# Designing a minibinder against a TerB family protein

The target is a TerB family tellurite resistance protein from Polaribacter.

Target sequence: MAILDIYTTGLQKQAVGHFANIVKLAKSDYKITEEENSFIEKMAIKLNIGLTTKNLVLKNPYLFPIQPPVHYEDRITRLYNLAKMIIADGKVALEEKKLLRKLAIGIGFPLGKAKRVCKKALKMVKQNKSLEDFIFEIKRVNRS

Starting binder sequence: SDDEEEEEARAVMRLIRKMARKWERHVRRNPGDEEAQRRLRAIIIDLLLFIYSLYGGNRPIRRLIIRVLLYV

Here is the predicted structure of the unmutated complex.
Amino acid sequence: MAILDIYTTGLQKQAVGHFANIVKLAKSDYKITEEENSFIEKMAIKLNIGLTTKNLVLKNPYLFPIQPPVHYEDRITRLYNLAKMIIADGKVALEEKKLLRKLAIGIGFPLGKAKRVCKKALKMVKQNKSLEDFIFEIKRVNRS
Amino acid sequence: SDDEEEEEARAVMRLIRKMARKWERHVRRNPGDEEAQRRLRAIIIDLLLFIYSLYGGNRPIRRLIIRVLLYV
Repeated sequence: MAILDIYTTGLQKQAVGHFANIVKLAKSDYKITEEENSFIEKMAIKLNIGLTTKNLVLKNPYLFPIQPPVHYEDRITRLYNLAKMIIADGKVALEEKKLLRKLAIGIGFPLGKAKRVCKKALKMVKQNKSLEDFIFEIKRVNRS
Repeated sequence: SDDEEEEEARAVMRLIRKMARKWERHVRRNPGDEEAQRRLRAIIIDLLLFIYSLYGGNRPIRRLIIRVLLYV
């Protein structure tokens, strides 16, 4: 399998996993209605979900794997993206710092490291550090 | 406490609104870059689904997540 095929397959798997989770969200929050169906159809188009895949997911959304186990670097990447979203408007309120700590615990960082990890995360994204540098430094903070 | 839960919910909703504003700025600044738009959309959807997994029991948060999913 060529490197390009792997990359393309990875993007398709993520989109199908996202779509399956969106379908689960719609089914748990709404009865089958025109609004629910319209929402699902719009999301399938946005995620470029083919008709065959869409029908399979709609029939049994719970049978589609939510992505394989979230690897440690994927957890750190989620933290990076959360931190970037928090600083998007320039200022970070106290309640947003508290929220990031709770989100970091939800991602899987240890309770005893969450405050330090989040302070480093916010500092690095404010400094426009690359994701690669961010992963390296967060691993170091979490190990100590 | 109930006050801390309300403050947390407001902070979650502020974060979700920041994601929508970041999307708006990105599309405005990069109108023809479909690949960059798809990558940011995937990031935002991942974060919204993660937030849903933690806060989906809060109806205002859940409704805002759905609205932003449609928006991006």

Nothing here is measured in a laboratory: every structure is a computer prediction, and every effect is judged from the predicted interface.

## Helix 3 and the middle of helix 2

The first mutant combines E35I in binder helix 2 with L69E in helix 3, and in the prediction it looks like a step backward from the starting design. Binder E35 only grazes target Y7, whereas L69 rests against target I22 and F39 and makes a backbone hydrogen bond to target K46. The mutant has no reliable pose. A charge among nonpolar side chains is a plausible cause, but this pair alone cannot assign the blame.

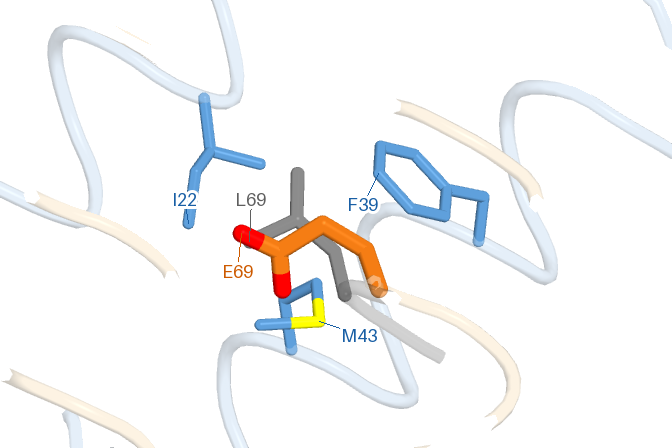
L69E is laid onto the earlier pose near target I22, F39 and M43, with the old side chain gray, the new one orange and target residues blue. Each close-up shows one of several predicted models, with close polar atoms joined by dashes; the text follows the consensus of the predictions, so the two can differ.

The next change is L47F, and its predicted effect is a looser hold on the target. Binder L47, midway along helix 2, fits against target N81, L82 and M85. With phenylalanine there, the binder cannot be placed with confidence. Both side chains are hydrophobic, so the ring is probably too large or the wrong shape for this space.

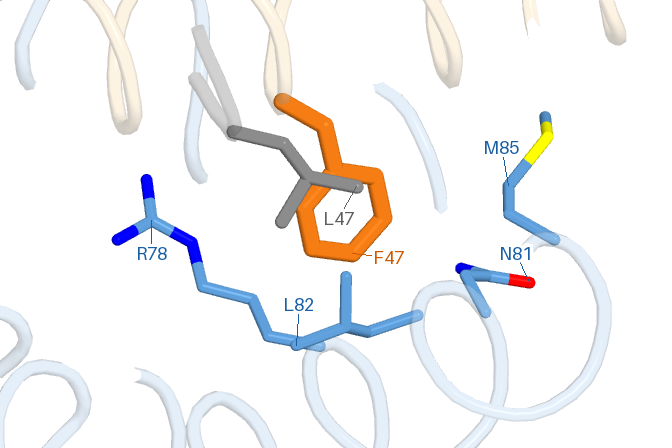
Binder change L47F is shown with target R78, N81, L82 and M85.

For L49Y, predicted affinity falls far below that of the running best. Binder L49, also on helix 2, lies against target H18 and N21, and the mutant yields no dependable complex. Tyrosine may need more room than leucine has here, and its hydroxyl may lack a partner.

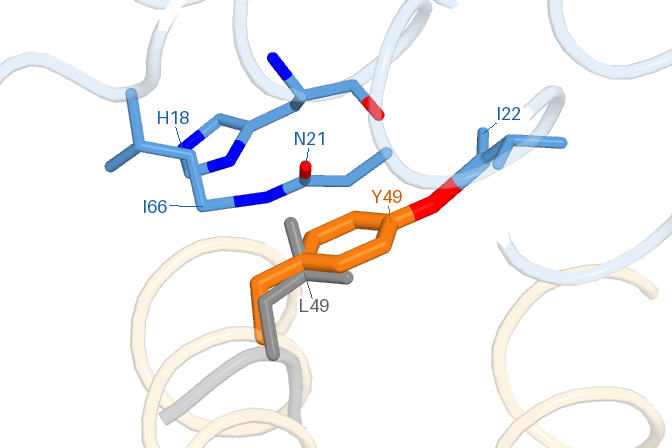
Binder change L49Y is shown beside target H18, N21 and I22.

With L69K, the binder is expected to bind much less avidly. Lysine replaces the leucine that covers target I22 and F39, and no clear binding mode remains. Its chain offers some hydrocarbon surface, but removing water from its charged tip is likely to be costly.

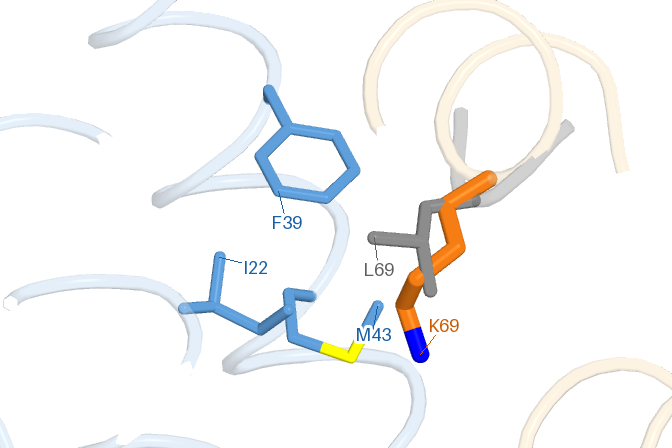
Binder change L69K is shown with target I22, F39 and M43.

L69E on its own looks like a large step backward in the prediction. Again the leucine contacts with target I22 and F39 give way to an uncertain pose. Since charges of both signs fare badly, this patch probably needs a nonpolar partner. The milder loss in the first mutant hints that E35I offsets some damage, though no contacts show how.

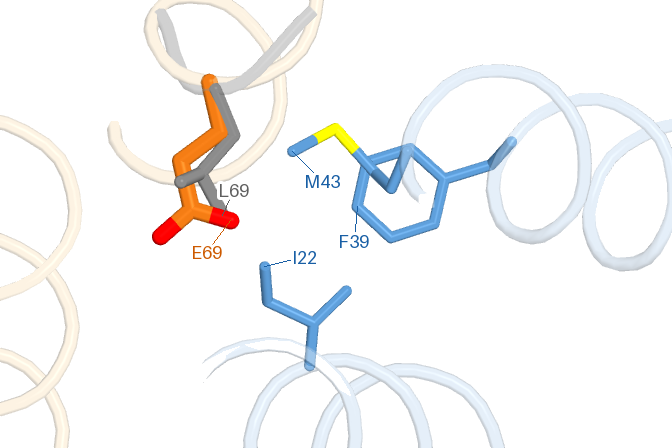
Binder change L69E is overlaid on the earlier pose, next to target I22, F39 and M43.

## The charged residues of helix 1

The changes R14T and K18M come together, and their computed effect is a looser hold. Binder R14 forms salt bridges with target E95 and E96. Binder K18 also pairs with target E96, lies against I86 and D89, and hydrogen bonds to the target backbone at I86 and K91. The mutant has no trustworthy pose, perhaps because this acidic region loses both positive partners at once. The starting design remains the running best.

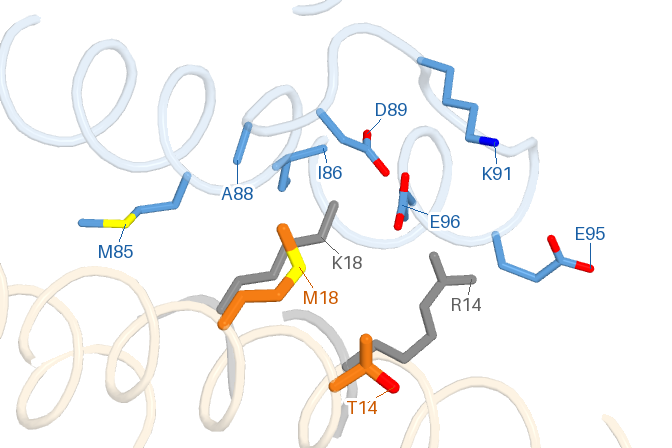
Binder changes R14T and K18M are shown with target residues including I86, D89, K91, E95 and E96.

## Around target M85 and H18

For L40H, predicted affinity improves over the running best. Binder L40, on helix 2, only brushes target M85, and histidine makes no lasting target contact. Elsewhere, binder Y52 gains contact with target I22, binder R62 meets target L25, and binder R59 forms a salt bridge with target D29. Binder I45 and L49 lose target H18 and N21 respectively, and binder Y52 loses its hydrogen bond to target S28. The local contacts do not explain the gain, which may come from a shift in how the binder sits. L40H is carried forward.

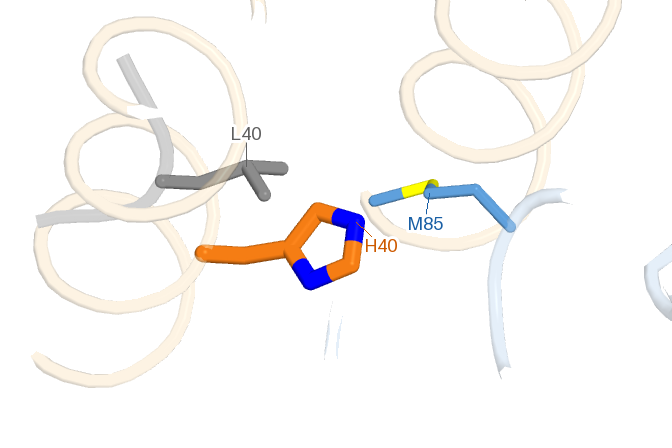
Binder change L40H is shown near target M85.

With L47I and L49F, the binder is predicted to bind less avidly than the new running best. Binder I47 keeps target N81, L82 and M85, while position 49 trades target H18 and L47 for target N21, I22 and L25. The binder's C-terminal end gains backbone hydrogen bonds to target K46, but binder E7 and I44 lose their packing against target E95 and M85. The ring may displace the helix, in keeping with the L49Y result, although neither change is isolated here.

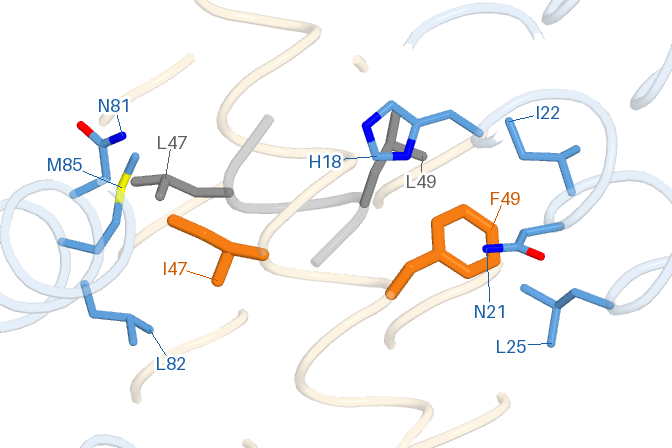
Binder changes L47I and L49F are shown with target H18, N21, I22, L25, N81, L82 and M85.

The I43L mutant looks like a major setback in the prediction. Either side chain at this helix 2 position touches target N81, yet binder K18 on the neighbouring helix loses its packing against target I86 and D89. The local contact does not account for so large an effect. Moving the side chain's branch point may alter how the helices sit together.

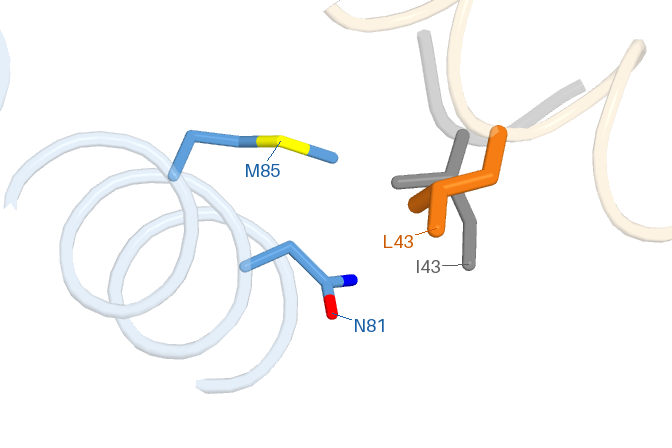
Binder change I43L is shown with target N81 and M85.

The change K18I loosens the binder's modelled hold. Isoleucine touches target M85 and D89, but lacks lysine's salt bridge to target E96 and its hydrogen bond to the backbone of target I86. Binder R14 picks up the bridge to E96, while binder A11 loses target L99 and binder R25 loses its bridge to target D89. Nonpolar contact appears to be a poor substitute for the lysine's amino group.

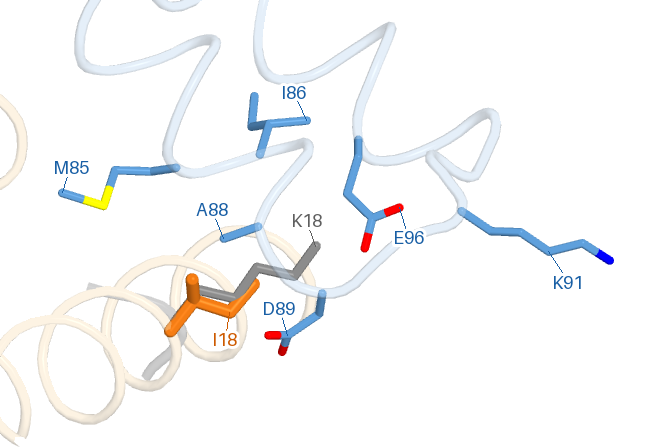
Binder change K18I is shown with target residues including M85, I86, D89 and E96.

## Along helix 2 and into helix 3

For A42I with L54R, predicted affinity rises above the running best. Binder A42 has no stable target contact, whereas the larger isoleucine reaches target L11 and Q14. Binder L54 scarcely meets target L103, whereas arginine lies against target G106. Binder R38 also gains target L11 and a hydrogen bond to Q12, and binder R41 meets target K46, although the contacts gained with L40H disappear. Extending the interface toward target L11 may explain the improvement, but the credit cannot be divided between the changes. Both are carried forward.

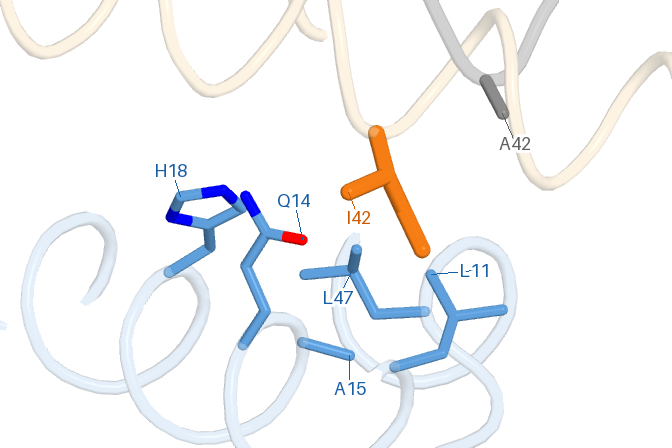
Binder change A42I is shown with target L11, Q14, A15, H18 and L47.

With R54Y, the binder is expected to bind far less avidly. Tyrosine keeps the contact with target G106 and adds a hydrogen bond to its backbone. However, binder R38 loses its bond to target Q12, and binder I44 leaves target M85. A rigid ring may be harder to accommodate than leucine or arginine, so that a local gain comes at a cost farther along the helix.

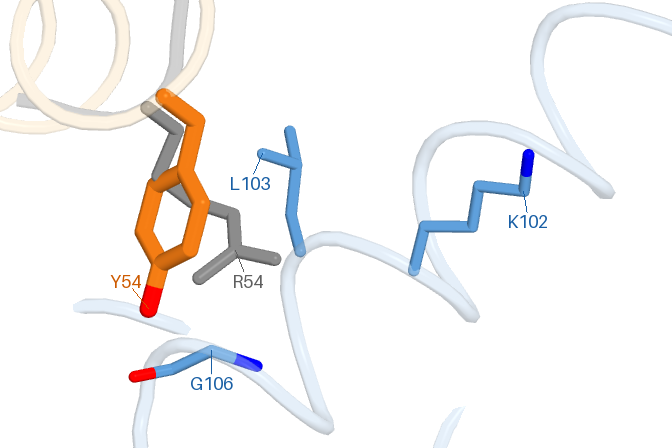
Binder change R54Y is shown beside target K102, L103 and G106.

The R41P mutant looks like a long step backward in the prediction. Binder R41 leans on target K46, and with proline no convincing pose emerges. Proline lacks the backbone NH needed for helical hydrogen bonding, so distortion of helix 2 probably matters more than the lost contact.

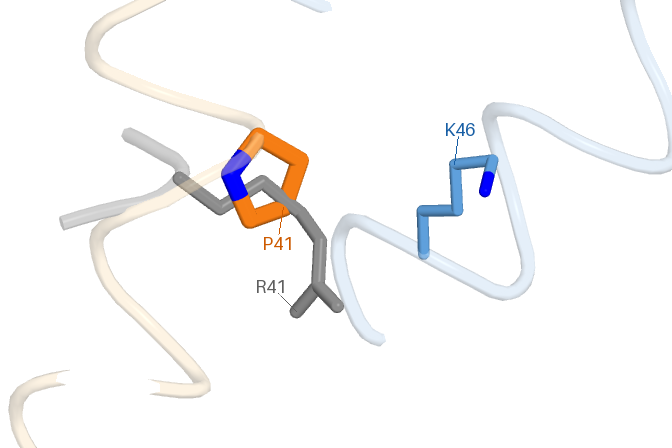
Binder change R41P is laid onto the earlier pose near target K46.

The changes Y55R and R62Q together give a much looser predicted hold. Binder Y55 covers target L99, and binder R62 forms a salt bridge with target D29. The mutant, whose placement is uncertain, brings a charge to the nonpolar contact and removes one from the ionic contact. Either change, or both, could be responsible.

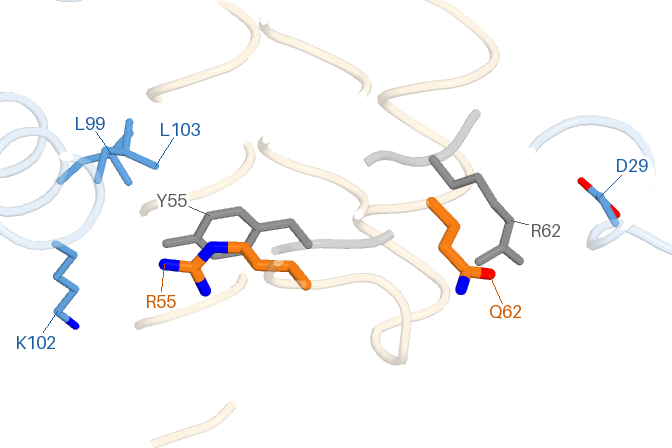
Binder changes Y55R and R62Q are overlaid on the earlier pose with target D29, L99, K102 and L103.

## Helix 1 and the centre of the interface

For K22V, computed affinity improves over the running best. Binder K22 touches target M85 and A88, but its positive charge lies close to target K84. Valine keeps the M85 contact without that charge. Relief of repulsion is the likely benefit, and it seems to outweigh the loss of binder R25's hydrogen bond to the target A88 backbone and binder I44's contact with M85. K22V is carried forward.

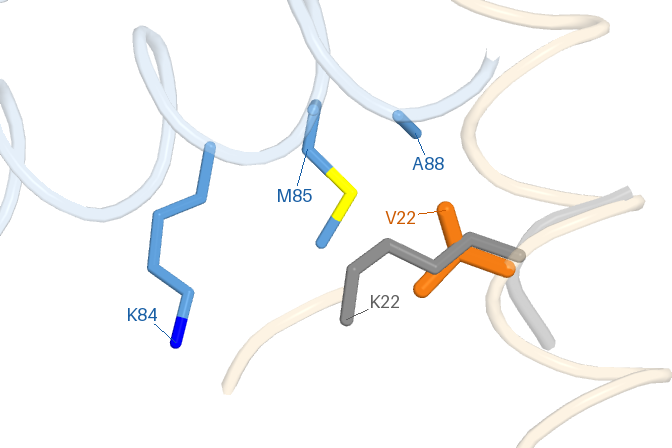
Binder change K22V is shown with target K84, M85 and A88.

With K18F, the binder is predicted to bind much less avidly, and its pose becomes unreliable. Phenylalanine can neither pair with target E96 nor replace lysine's hydrogen bonds to the target backbone at I86 and K91. Lysines only a helical turn apart thus seem to play opposite roles, depending on the target charge each one faces.

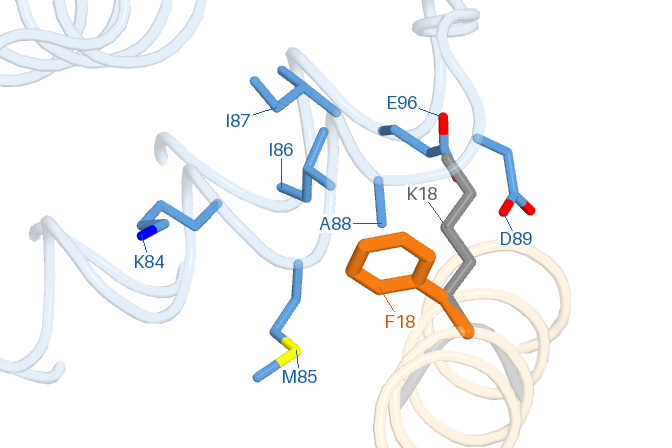
Binder change K18F is laid onto the earlier pose among target residues including M85, I86, D89 and E96.

The L15E mutant looks like a severe setback in the prediction. Binder L15 nestles among target M85, I86 and L99. Glutamate keeps only I86 of these and sits against the like charge of target E96, while binder A11 loses target E95 and L99. Lost hydrophobic contact and new repulsion probably act together.

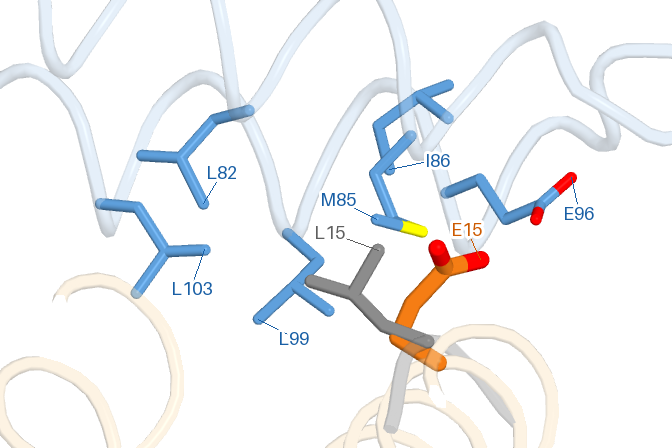
Binder change L15E is shown with target L82, M85, I86, E96, L99 and L103.

The changes L47K and R54Y together leave the modelled hold far looser. Binder L47 contacts target N81, L82 and M85, and binder R54 contacts target G106, but the mutant has no well-defined pose. A buried lysine is plausibly unfavorable. However, R54Y alone already causes a large predicted loss, so the share due to L47K is unknown.

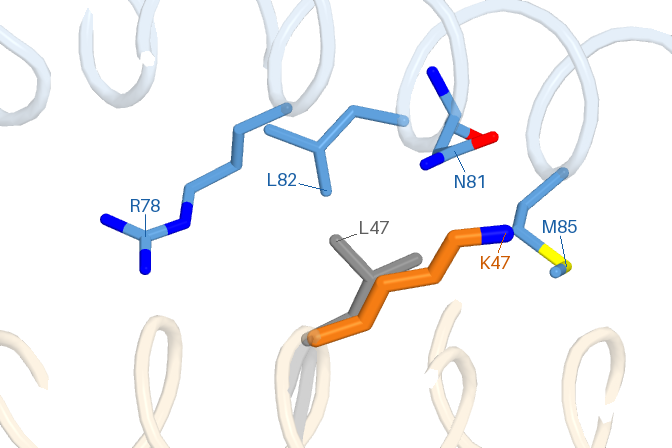
Binder change L47K is overlaid on the earlier pose with target R78, N81, L82 and M85.

## The whole interface

The best design overall carries K22V, L40H, A42I and L54R. It is predicted to be far better than the start, and its interface is modelled with confidence.

Final binder sequence: SDDEEEEEARAVMRLIRKMARVWERHVRRNPGDEEAQRRHRIIIIDLLLFIYSRYGGNRPIRRLIIRVLLYV

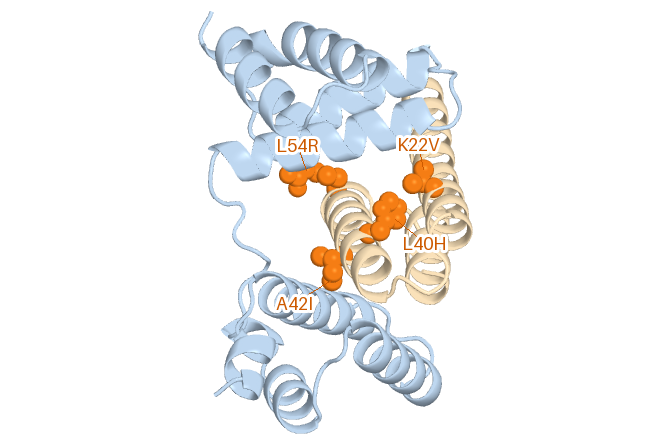
The final complex is shown with the target pale blue, the binder pale orange and the side chains that differ from the start as orange spheres.

The predictions favor a closely fitted hydrophobic centre, with binder L15, I43 and L47 covering the target surface formed by N81, L82, M85, I86 and L99. Binder F50, which is never varied, extends this contact to target L103, G106 and I107. They also favor leucine at binder position 49, beside target H18, N21 and I22, and at position 69, against target F39 and M43.

Around these contacts, the favored side chains match the local charge: lysine at binder position 18 for target E96 and the nearby backbone, but neutral valine at 22 beside target K84. Histidine at binder position 40 is favored for reasons that remain unclear. Binder I42 and R54 are favored as a pair, reaching target L11 and G106 at opposite ends of the site.

On the binder, the predictions argue against charges at 69, an acid at 15, nonpolar replacements at 18, aromatic rings at 47, 49 or 54, and proline at 41. Shape appears to matter as much as hydrophobicity, since even leucine in place of I43 is strongly disfavored.